# Side-chain replacements in a nanobody against a DUF2750 protein

The starting design was a 118-residue nanobody (VHH) directed at a DUF2750 domain-containing protein from Bacteroidota. All structures and effects on binding described here were predicted by computer rather than measured.

Target sequence: MNQKEIENVVSLEPIERYKYFIKKVADWETFFTILDEDGEYVLSELDDYKLLPLWSAKEYAELCKIGGWEKYTIKELSLDDLEDEIMDFITERDCLINVFPIYDMTGFVVNLQEFTRDLNEELEKIQ

Starting nanobody: EVQLVESGGGLVQAGGSLRLSCAASGFVFIDFDFGWYRQAPGKQRVVVASITTGGSTDYPDSVKGRFTISRDNAKNTVYLQMNSLKPEDTAVYYCAKLPRLLGGKTHWGQGTQVTVSS

Here is the predicted structure of the unmutated complex.
């Protein structure tokens, strides 16, 4: 992925980055998040909500490794990992999904049900 | 680790009833749809009942009106009530955790044998 593509995508509004994310993840069947030094998923907070950050590519997650996040490890996940691990984590921790945050700015915040619906709709188009 | 353990199978005379149970563990039960499938010797495994997270059910014509799937979210258990059993219902019955994502993986139990004698 070249620098111009990165600049174009990161300049999009949160809802447009979410649409881009859904298309890329449905096509490549992979996505990214971050782990702390203990190998646990990292949650941020917005008001009273806990947020799990997700990105469509490693390069976008790297942009968020600032302000104390430099120590976190980027983890690649499959759609099987989403089904087998991430969905349980989201439900058990009562968290929302923060899709495609950039730098220190929140991305598009969505619950698991809406996220799953949107992803399935895109997966149907590729079938 | 996803685990599905079926029980309640056995031998029954035609016209009889059985109730199958599927004890689920290792995942968040309320988040998933479930199904009951059966496989007769030399045949493909086929669906006989499904139930959504919201409790909506579906059945093929071959068992509609005779079989009822249900779920108990407090006990993490799925049931199949089978009434008016026929010899053609003889099969191994499998509980299935259905994927939420299109093209996702189905997880299967070990199966329980149901044999319906004439």
């Amino acid at each position: 992925m070249n620098q111009k593509e990165i600049e174009n995508v990161v300049s999009l509004e949160p809802i447009e980055r979410y649409k881009y994310f859904i298309k890329k993840v449905a096509d490549w069947e992979t996505f990214f998040t971050i782990l702390d030094e203990d190998g646990e998923y990292v949650l941020s907070e917005l008001d009273d909500y806990k947020l799990l950050p997700l990105w469509s590519a490693k390069e976008y997650a790297e942009l968020c490794k600032i302000g104390g996040w430099e120590k976190y490890t980027i983890k690649e996940l499959s759609l099987d990992d989403l089904e087998d691990e991430i969905m349980d984590f989201i439900t058990e921790r009562d968290c929302l999904i923060n899709v495609f945050p950039i730098y220190d700015m929140t991305g598009f915040v969505v619950n698991l049900q809406e996220f799953t619906r949107d992803l399935n709709e895109e997966l149907e188009k590729i079938q | 680790e996803v685990q599905l353990v079926e029980s309640g199978g056995g031998l029954v005379q035609a016209g009889g009833s059985l109730r199958l149970s599927c004890a689920a563990s290792g995942f968040v039960f309320i988040d998933f749809d479930f199904g009951w499938y059966r496989q007769a010797p030399g045949k493909q495994r086929v669906v006989v009942a499904s139930i959504t997270t919201g409790g909506s059910t579906d059945y093929p014509d071959s068992v509609k009106g005779r079989f009822t799937i249900s779920r108990d979210n407090a006990k993490n258990t799925v049931y199949l009530q089978m009434n008016s059993l026929k010899p053609e219902d003889t099969a191994v019955y499998y509980c299935a955790k259905l994927p939420r994502l299109l093209g996702g993986k189905t997880h299967w139990g070990q199966g329980t044998q149901v044999t319906v004698s004439s």

Residues are numbered sequentially along each chain, not by an antibody scheme. The nanobody met a helical, largely acidic surface with two loops. In CDR1, Val28 and Asp31 lay against target Asp88, Thr91 and Glu92. In CDR3, Arg100, Leu101 and Leu102 formed backbone hydrogen bonds with target Glu83 and Asn120, and rested among the target's Met87 and several of its leucines. Each variant was compared with the baseline, meaning the best design up to that point.

## Val28→Thr

In our computational screen, Val28→Thr in CDR1 was predicted to weaken binding. Valine had rested against target Asp88, Thr91 and Glu92, with a backbone hydrogen bond to Asp88. Threonine has nearly the same shape but trades a methyl group for a hydroxyl. The variant could not be placed reliably on the target, so contacts did not explain the loss.

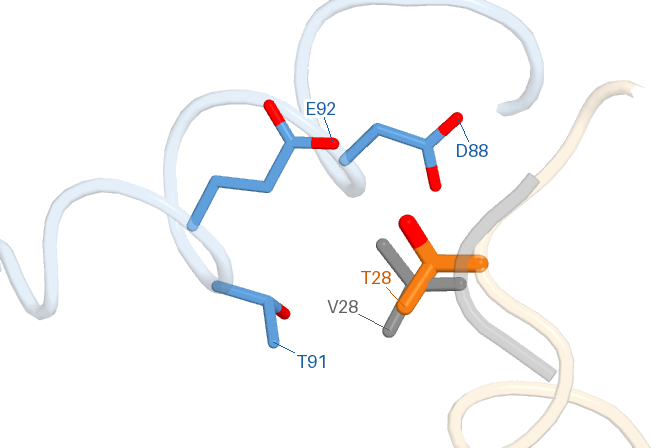
Val28→Thr beside target Asp88, Thr91 and Glu92, with the old side chain gray, the new one orange and target residues blue. The close-ups each come from a single predicted structure, whose polar contacts are dashed; the discussion ignores those that don't recur across predictions.

## Phe27→Tyr, Pro99→Lys and Arg100→Trp

Against the baseline, the combination of Phe27→Tyr, Pro99→Lys and Arg100→Trp lost heavily on predicted binding. Phe27 and Pro99 had only grazed target Asp88 and Glu83, respectively, whereas Arg100 had lain against target Met87 and Leu112. No dependable bound arrangement emerged. Removing a rigid proline or adding a bulky tryptophan could have disturbed CDR3, but no single replacement could be blamed.

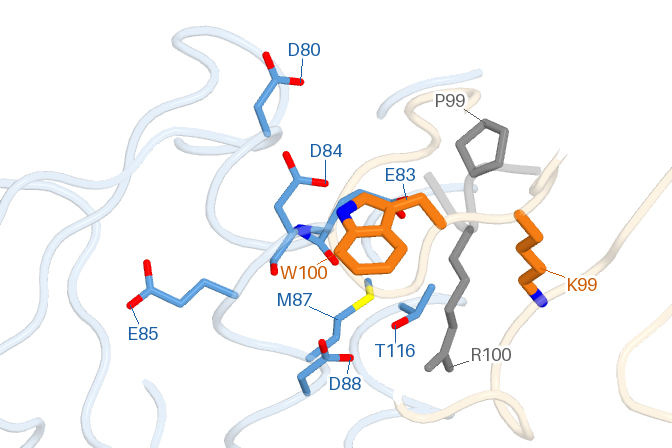
Arg100→Trp and Pro99→Lys, laid onto the earlier design's pose, near target Asp80, Glu83, Met87, Asp88 and Thr116.

## Gly104→Arg

Under Gly104→Arg in CDR3, the interface was predicted to become stronger. Glycine had made no lasting contact with the target. Arginine formed salt bridges with target Glu29, in a loop, and Asp80, in a helix, and lay along Leu79, Asp80 and Glu83. A long, positive side chain suits such an acidic patch, which probably outweighed the lost contact between binder Leu101 and target Leu79. This variant became the baseline.

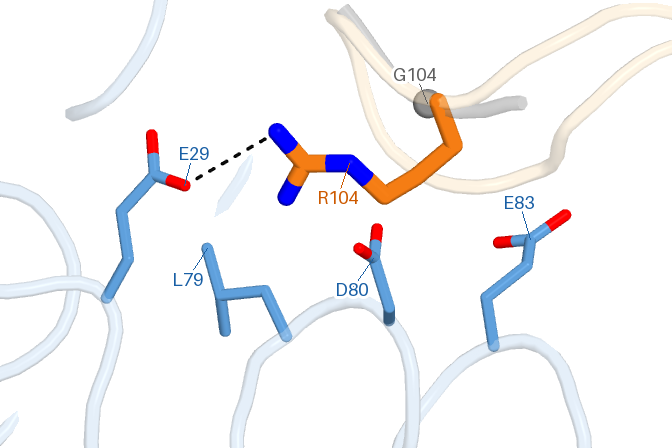
Gly104→Arg with target Glu29, Leu79, Asp80 and Glu83.

## Leu102→Pro

The sequence containing Leu102→Pro was predicted to bind far more loosely. This CDR3 leucine had touched target Asn120, Leu123 and Glu124 and made a backbone hydrogen bond to Asn120. The variant had no reliable placement. Proline lacks an amide hydrogen and restricts the backbone, so it may have prevented the loop shape needed for that bond.

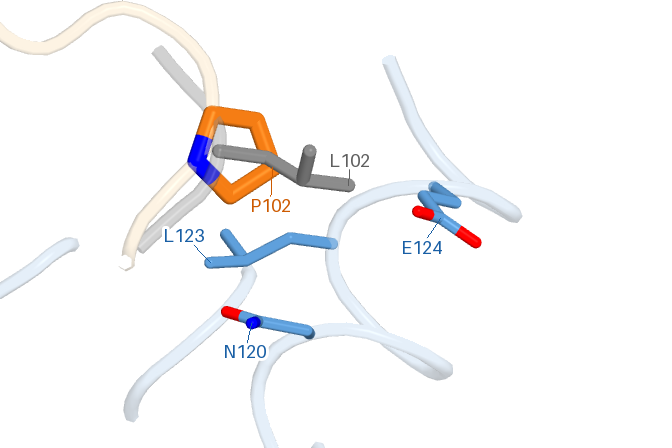
Leu102→Pro with target Asn120, Leu123 and Glu124.

## Val28→Ala, Arg100→Asn and Arg104→Lys

For the variant with Val28→Ala, Arg100→Asn and Arg104→Lys, predicted affinity declined steeply. The replacements shortened side chains at three sites: beside target Asp88 and Glu92, over Met87, and at the salt bridges to Glu29 and Asp80. Lysine keeps arginine's charge but offers fewer hydrogen bonds. With no trustworthy complex to inspect, the cause remained unresolved.

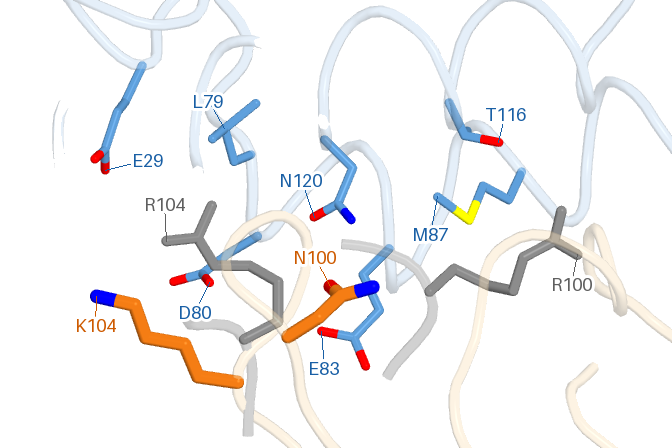
Arg104→Lys and Arg100→Asn with target Glu29, Asp80, Glu83, Met87 and Asn120.

## Asp31→Tyr

In the screen, Asp31→Tyr in CDR1 was predicted to weaken binding. Aspartate had hydrogen-bonded to target Thr91 while sitting near the like charge of target Asp88. Tyrosine removed that charge and still touched Thr91, but gave up the hydrogen bond. The lost bond or the added bulk apparently cost more than any relief from repulsion.

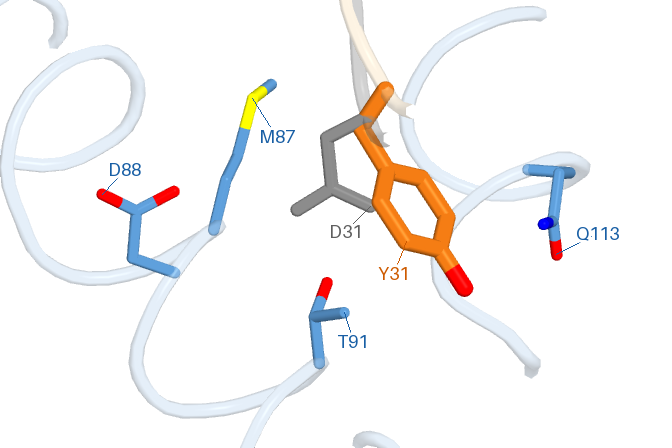
Asp31→Tyr with target Met87, Asp88, Thr91 and Gln113.

## Arg100→Phe

Compared with the baseline, Arg100→Phe was expected to lose on binding. Phenylalanine kept the backbone bonds to target Glu83 and Asn120 and the contact with Met87, and also reached Thr116. Its neighbour, binder Leu101, gained target Thr116 but lost Met87 and Leu119. The rigid ring may therefore have unsettled the packing next to it.

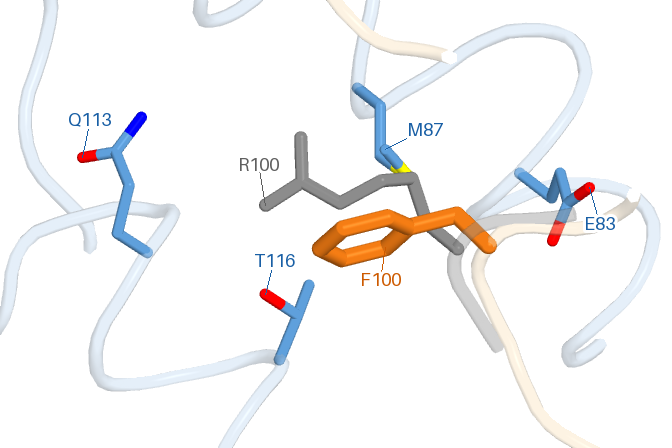
Arg100→Phe with target Glu83, Met87, Gln113 and Thr116.

## Val28→Ala

With Val28→Ala alone, the modelled interface became neither appreciably stronger nor weaker. In this baseline, valine touched target Asp88 and Glu92. Alanine touched Asp88 and Thr91 and made a backbone hydrogen bond to Asp88. A smaller nonpolar side chain thus seemed adequate, but the baseline kept valine.

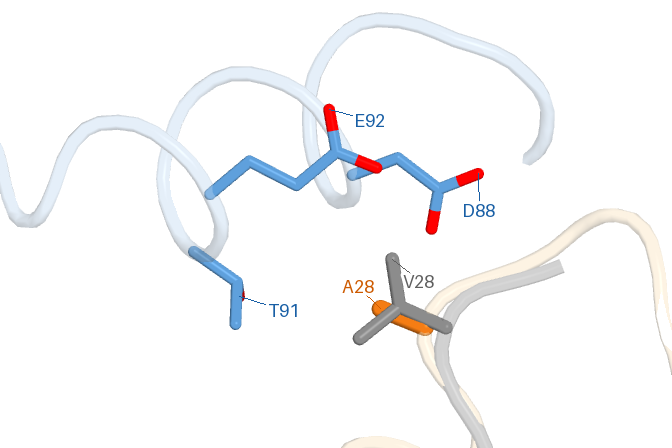
Val28→Ala with target Asp88, Thr91 and Glu92.

## Phe32→Tyr

The nanobody carrying Phe32→Tyr in CDR1 was predicted to bind more tightly. Phenylalanine had only brushed target Glu83 and Asp88. Tyrosine hydrogen-bonded to the backbone of Glu83 and to Asp88. The ring was already near these polar groups, and one added hydroxyl probably let it engage them. Tyr32 joined Arg104 in the baseline.

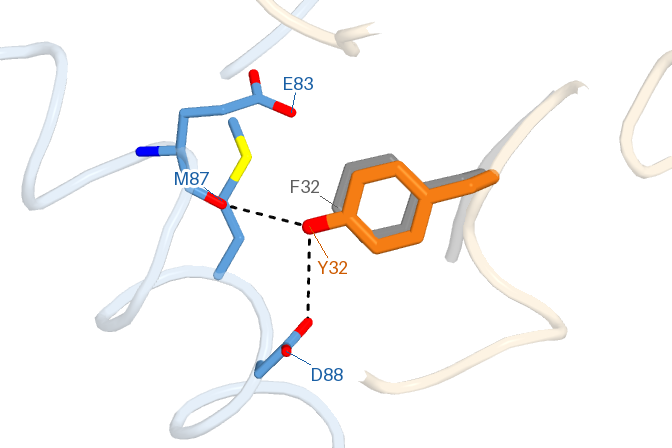
Phe32→Tyr with target Glu83, Met87 and Asp88.

## Arg100→Val

For the Arg100→Val variant, computed affinity held roughly steady. Valine preserved the backbone bonds to target Glu83 and Asn120 and the packing against Met87, while exchanging Leu112 for Thr116. Because those bonds came from the main chain, arginine's length and charge appeared dispensable. The baseline stayed as it was.

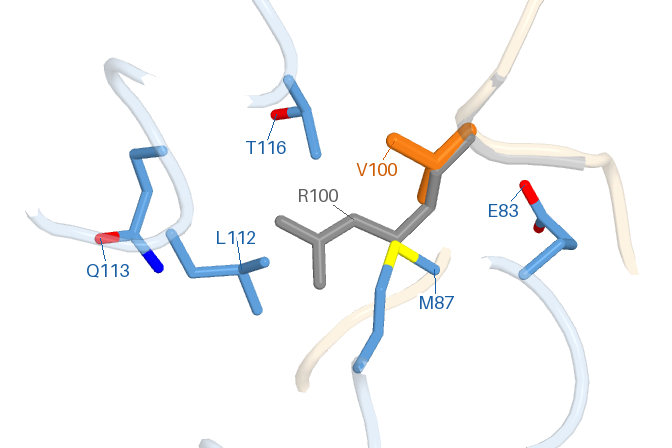
Arg100→Val with target Glu83, Met87, Leu112 and Thr116.

## Leu101→Asp

The screen predicted that Leu101→Asp would greatly weaken binding. This CDR3 leucine had nestled among target Leu82, Met87 and Leu119, and had both touched Glu83 and bonded to it through the backbone. The variant found no convincing position on the target. A carboxylate would be costly to bury among nonpolar side chains and beside another acid, which plausibly explained the drop.

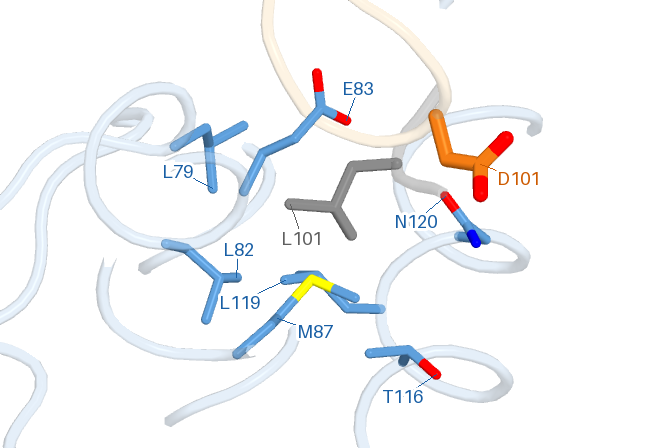
Leu101→Asp with target Leu79, Leu82, Glu83, Met87 and Leu119.

## Asp31→Asn

Against the baseline, Asp31→Asn won on predicted binding. Asparagine kept the hydrogen bond to target Thr91, removed the like charge beside Asp88, and added hydrogen bonds to Asp88 and the backbone of Met87. Binder Val28 and Ile30 also gained contact with target Thr91, and binder Tyr32 with target Met87. The likely reason was that an amide, though similar in size to a carboxylate, can donate hydrogen bonds. Asn31 was carried forward.

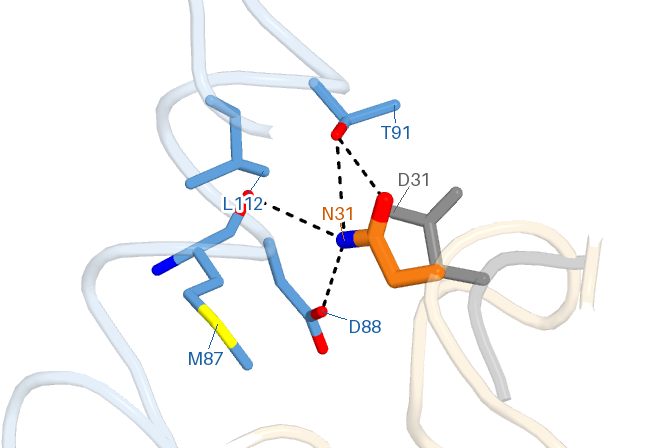
Asp31→Asn with target Met87, Asp88, Thr91 and Leu112.

## Val28→Ser

Under Val28→Ser, the interface was predicted to become much weaker. Serine added a hydrogen bond to target Asp88 but no longer touched Thr91 or Glu92. Meanwhile, binder Tyr32 lost both its hydrogen bond and its packing with Asp88. Since alanine had been tolerated earlier, small size alone was an unlikely cause. Serine may instead have competed with Tyr32 for the same partner.

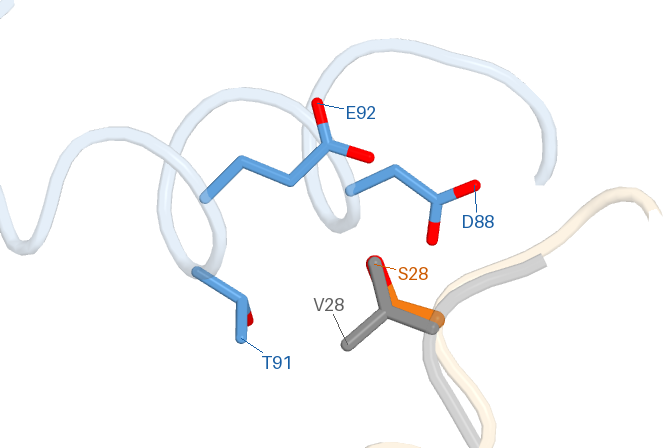
Val28→Ser with target Asp88, Thr91 and Glu92.

## Asn31→Lys

The sequence containing Asn31→Lys was expected to bind far more loosely. Lysine still touched target Thr91 but lost asparagine's hydrogen bonds to Met87, Asp88 and Thr91, and neighbouring CDR1 residues lost packing too. No salt bridge to Asp88 appeared. An opposite charge seemed of little use without the geometry to pair it.

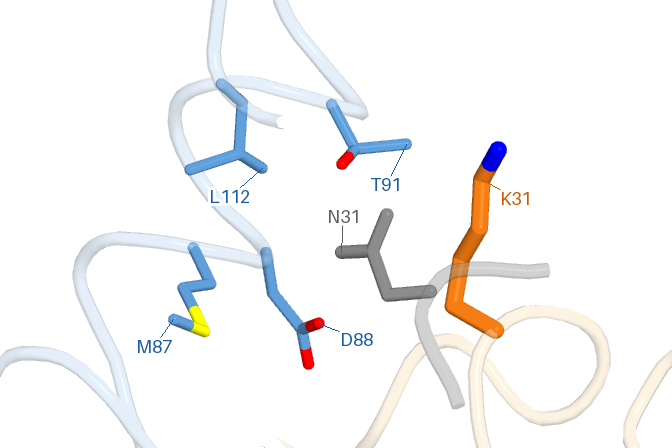
Asn31→Lys with target Met87, Asp88, Thr91 and Leu112.

## Leu102→Asp

For the Leu102→Asp variant, predicted affinity stayed about the same. Aspartate gave up packing against target Leu123 and Glu124 and brought a like charge near Glu124, yet kept the backbone bond and contact with Asn120. Together with the proline result, this suggested that the backbone mattered more here than the side chain. The baseline retained leucine.

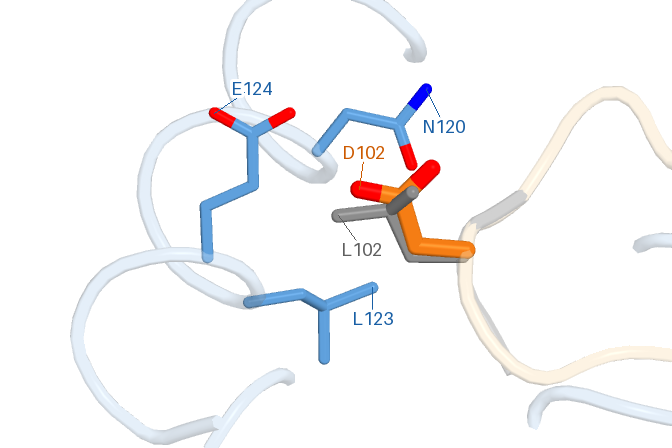
Leu102→Asp with target Asn120, Leu123 and Glu124.

## Asn31→Leu

In our screen, Asn31→Leu was predicted to reduce binding. Leucine leaned on target Met87 and Asp88 but could not reproduce asparagine's hydrogen bonds, and binder Ile30, Tyr32 and Arg100 each lost some packing. Because leucine is broadly similar to asparagine in shape, the comparison pointed to the polar amide as the useful feature.

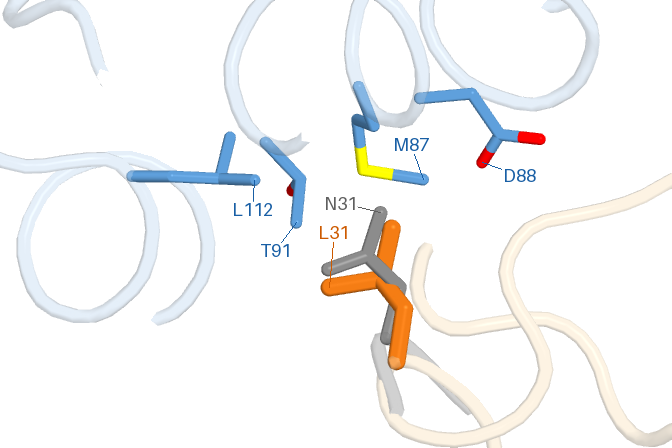
Asn31→Leu with target Met87, Asp88, Thr91 and Leu112.

## Val28→Thr, Arg100→Val and Leu102→Ile

Set against the baseline, Val28→Thr, Arg100→Val and Leu102→Ile together came out ahead on predicted binding. Thr28 kept valine's contacts and added a hydrogen bond to target Glu92, while Val100 and Ile102 reproduced the contacts of their predecessors.

The new bond may have helped, but it could not be given the credit. In earlier backgrounds, Val28→Thr alone had been unfavorable and Arg100→Val about neutral, so a replacement's effect appeared to depend on the residues around it. All three entered the baseline.

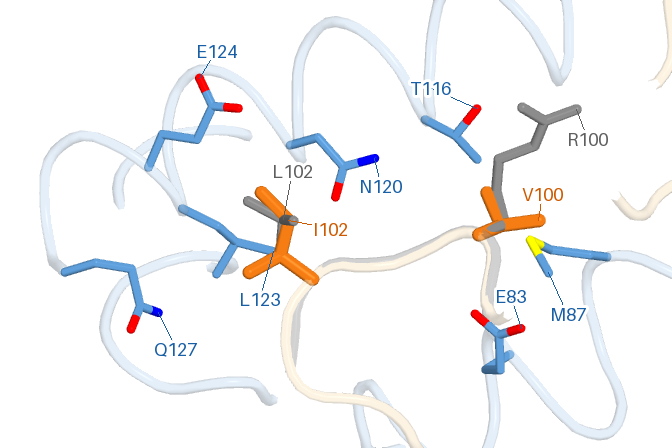
Arg100→Val and Leu102→Ile with target Glu83, Met87, Thr116, Asn120, Leu123 and Glu124.

## Tyr32→Ala, Ile102→Val and Arg104→Ile

Under Tyr32→Ala, Ile102→Val and Arg104→Ile, the modelled interface became much weaker. Ala32 had no stable target contact, and Ile104 kept arginine's packing but lost the salt bridges to target Glu29 and Asp80. Val102 preserved isoleucine's contacts and also touched target Gln127. Gains elsewhere, including a salt bridge from binder Lys97 to target Glu83, did not compensate. The lost polar contacts were the likeliest cause, although this variant did not separate the three effects.

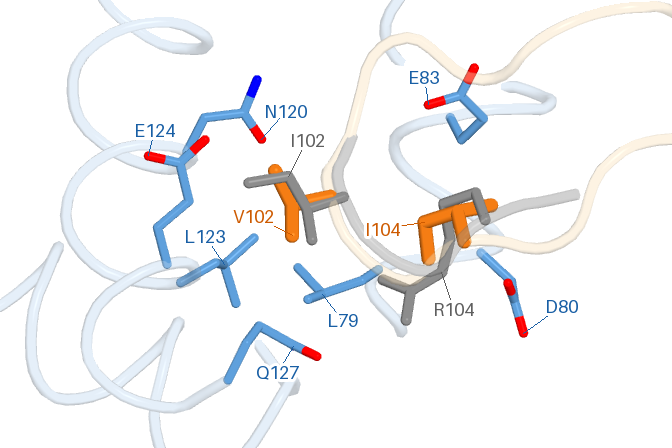
Ile102→Val and Arg104→Ile with target Leu79, Asp80, Glu83, Asn120, Leu123, Glu124 and Gln127.

## The best design

The best design carried Val28→Thr, Asp31→Asn, Phe32→Tyr, Arg100→Val, Leu102→Ile and Gly104→Arg. It was predicted to bind far better than the starting nanobody, and its interface was modelled with confidence.

Final nanobody: EVQLVESGGGLVQAGGSLRLSCAASGFTFINYDFGWYRQAPGKQRVVVASITTGGSTDYPDSVKGRFTISRDNAKNTVYLQMNSLKPEDTAVYYCAKLPVLIGRKTHWGQGTQVTVSS

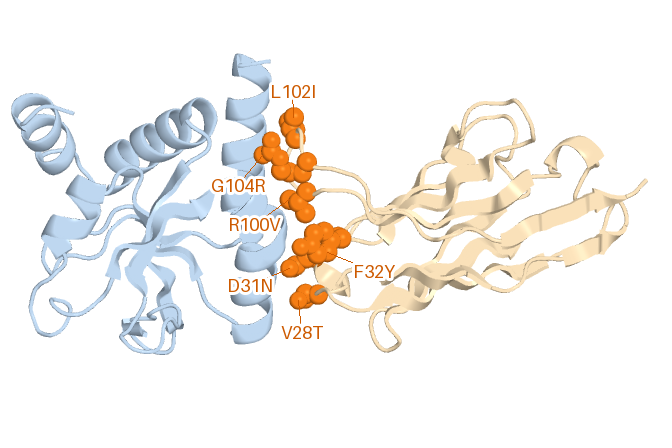
The whole final complex, with the target pale blue, the binder pale orange and the side chains that differ from the start shown as orange spheres.

## What this target wants from a binder

In CDR1, the predictions favored neutral hydrogen-bond donors fitted to the target's acidic stretch from Glu83 to Glu92. Asparagine was preferred at binder position 31 over aspartate, tyrosine, lysine and leucine, and tyrosine over phenylalanine at 32. Position 28 accepted valine or alanine and disfavored serine, while threonine did well only in a later combination.

In CDR3, they favored a backbone able to bond with target Glu83 and Asn120, a nonpolar leucine at binder position 101 facing target Leu82, and arginine at 104 reaching target Glu29 and Asp80. Binder positions 100 and 102 were more permissive, with arginine or valine serving at the first and leucine, isoleucine or aspartate at the second. The predictions argued against an aromatic ring at 100, an acid at 101 and proline at 102.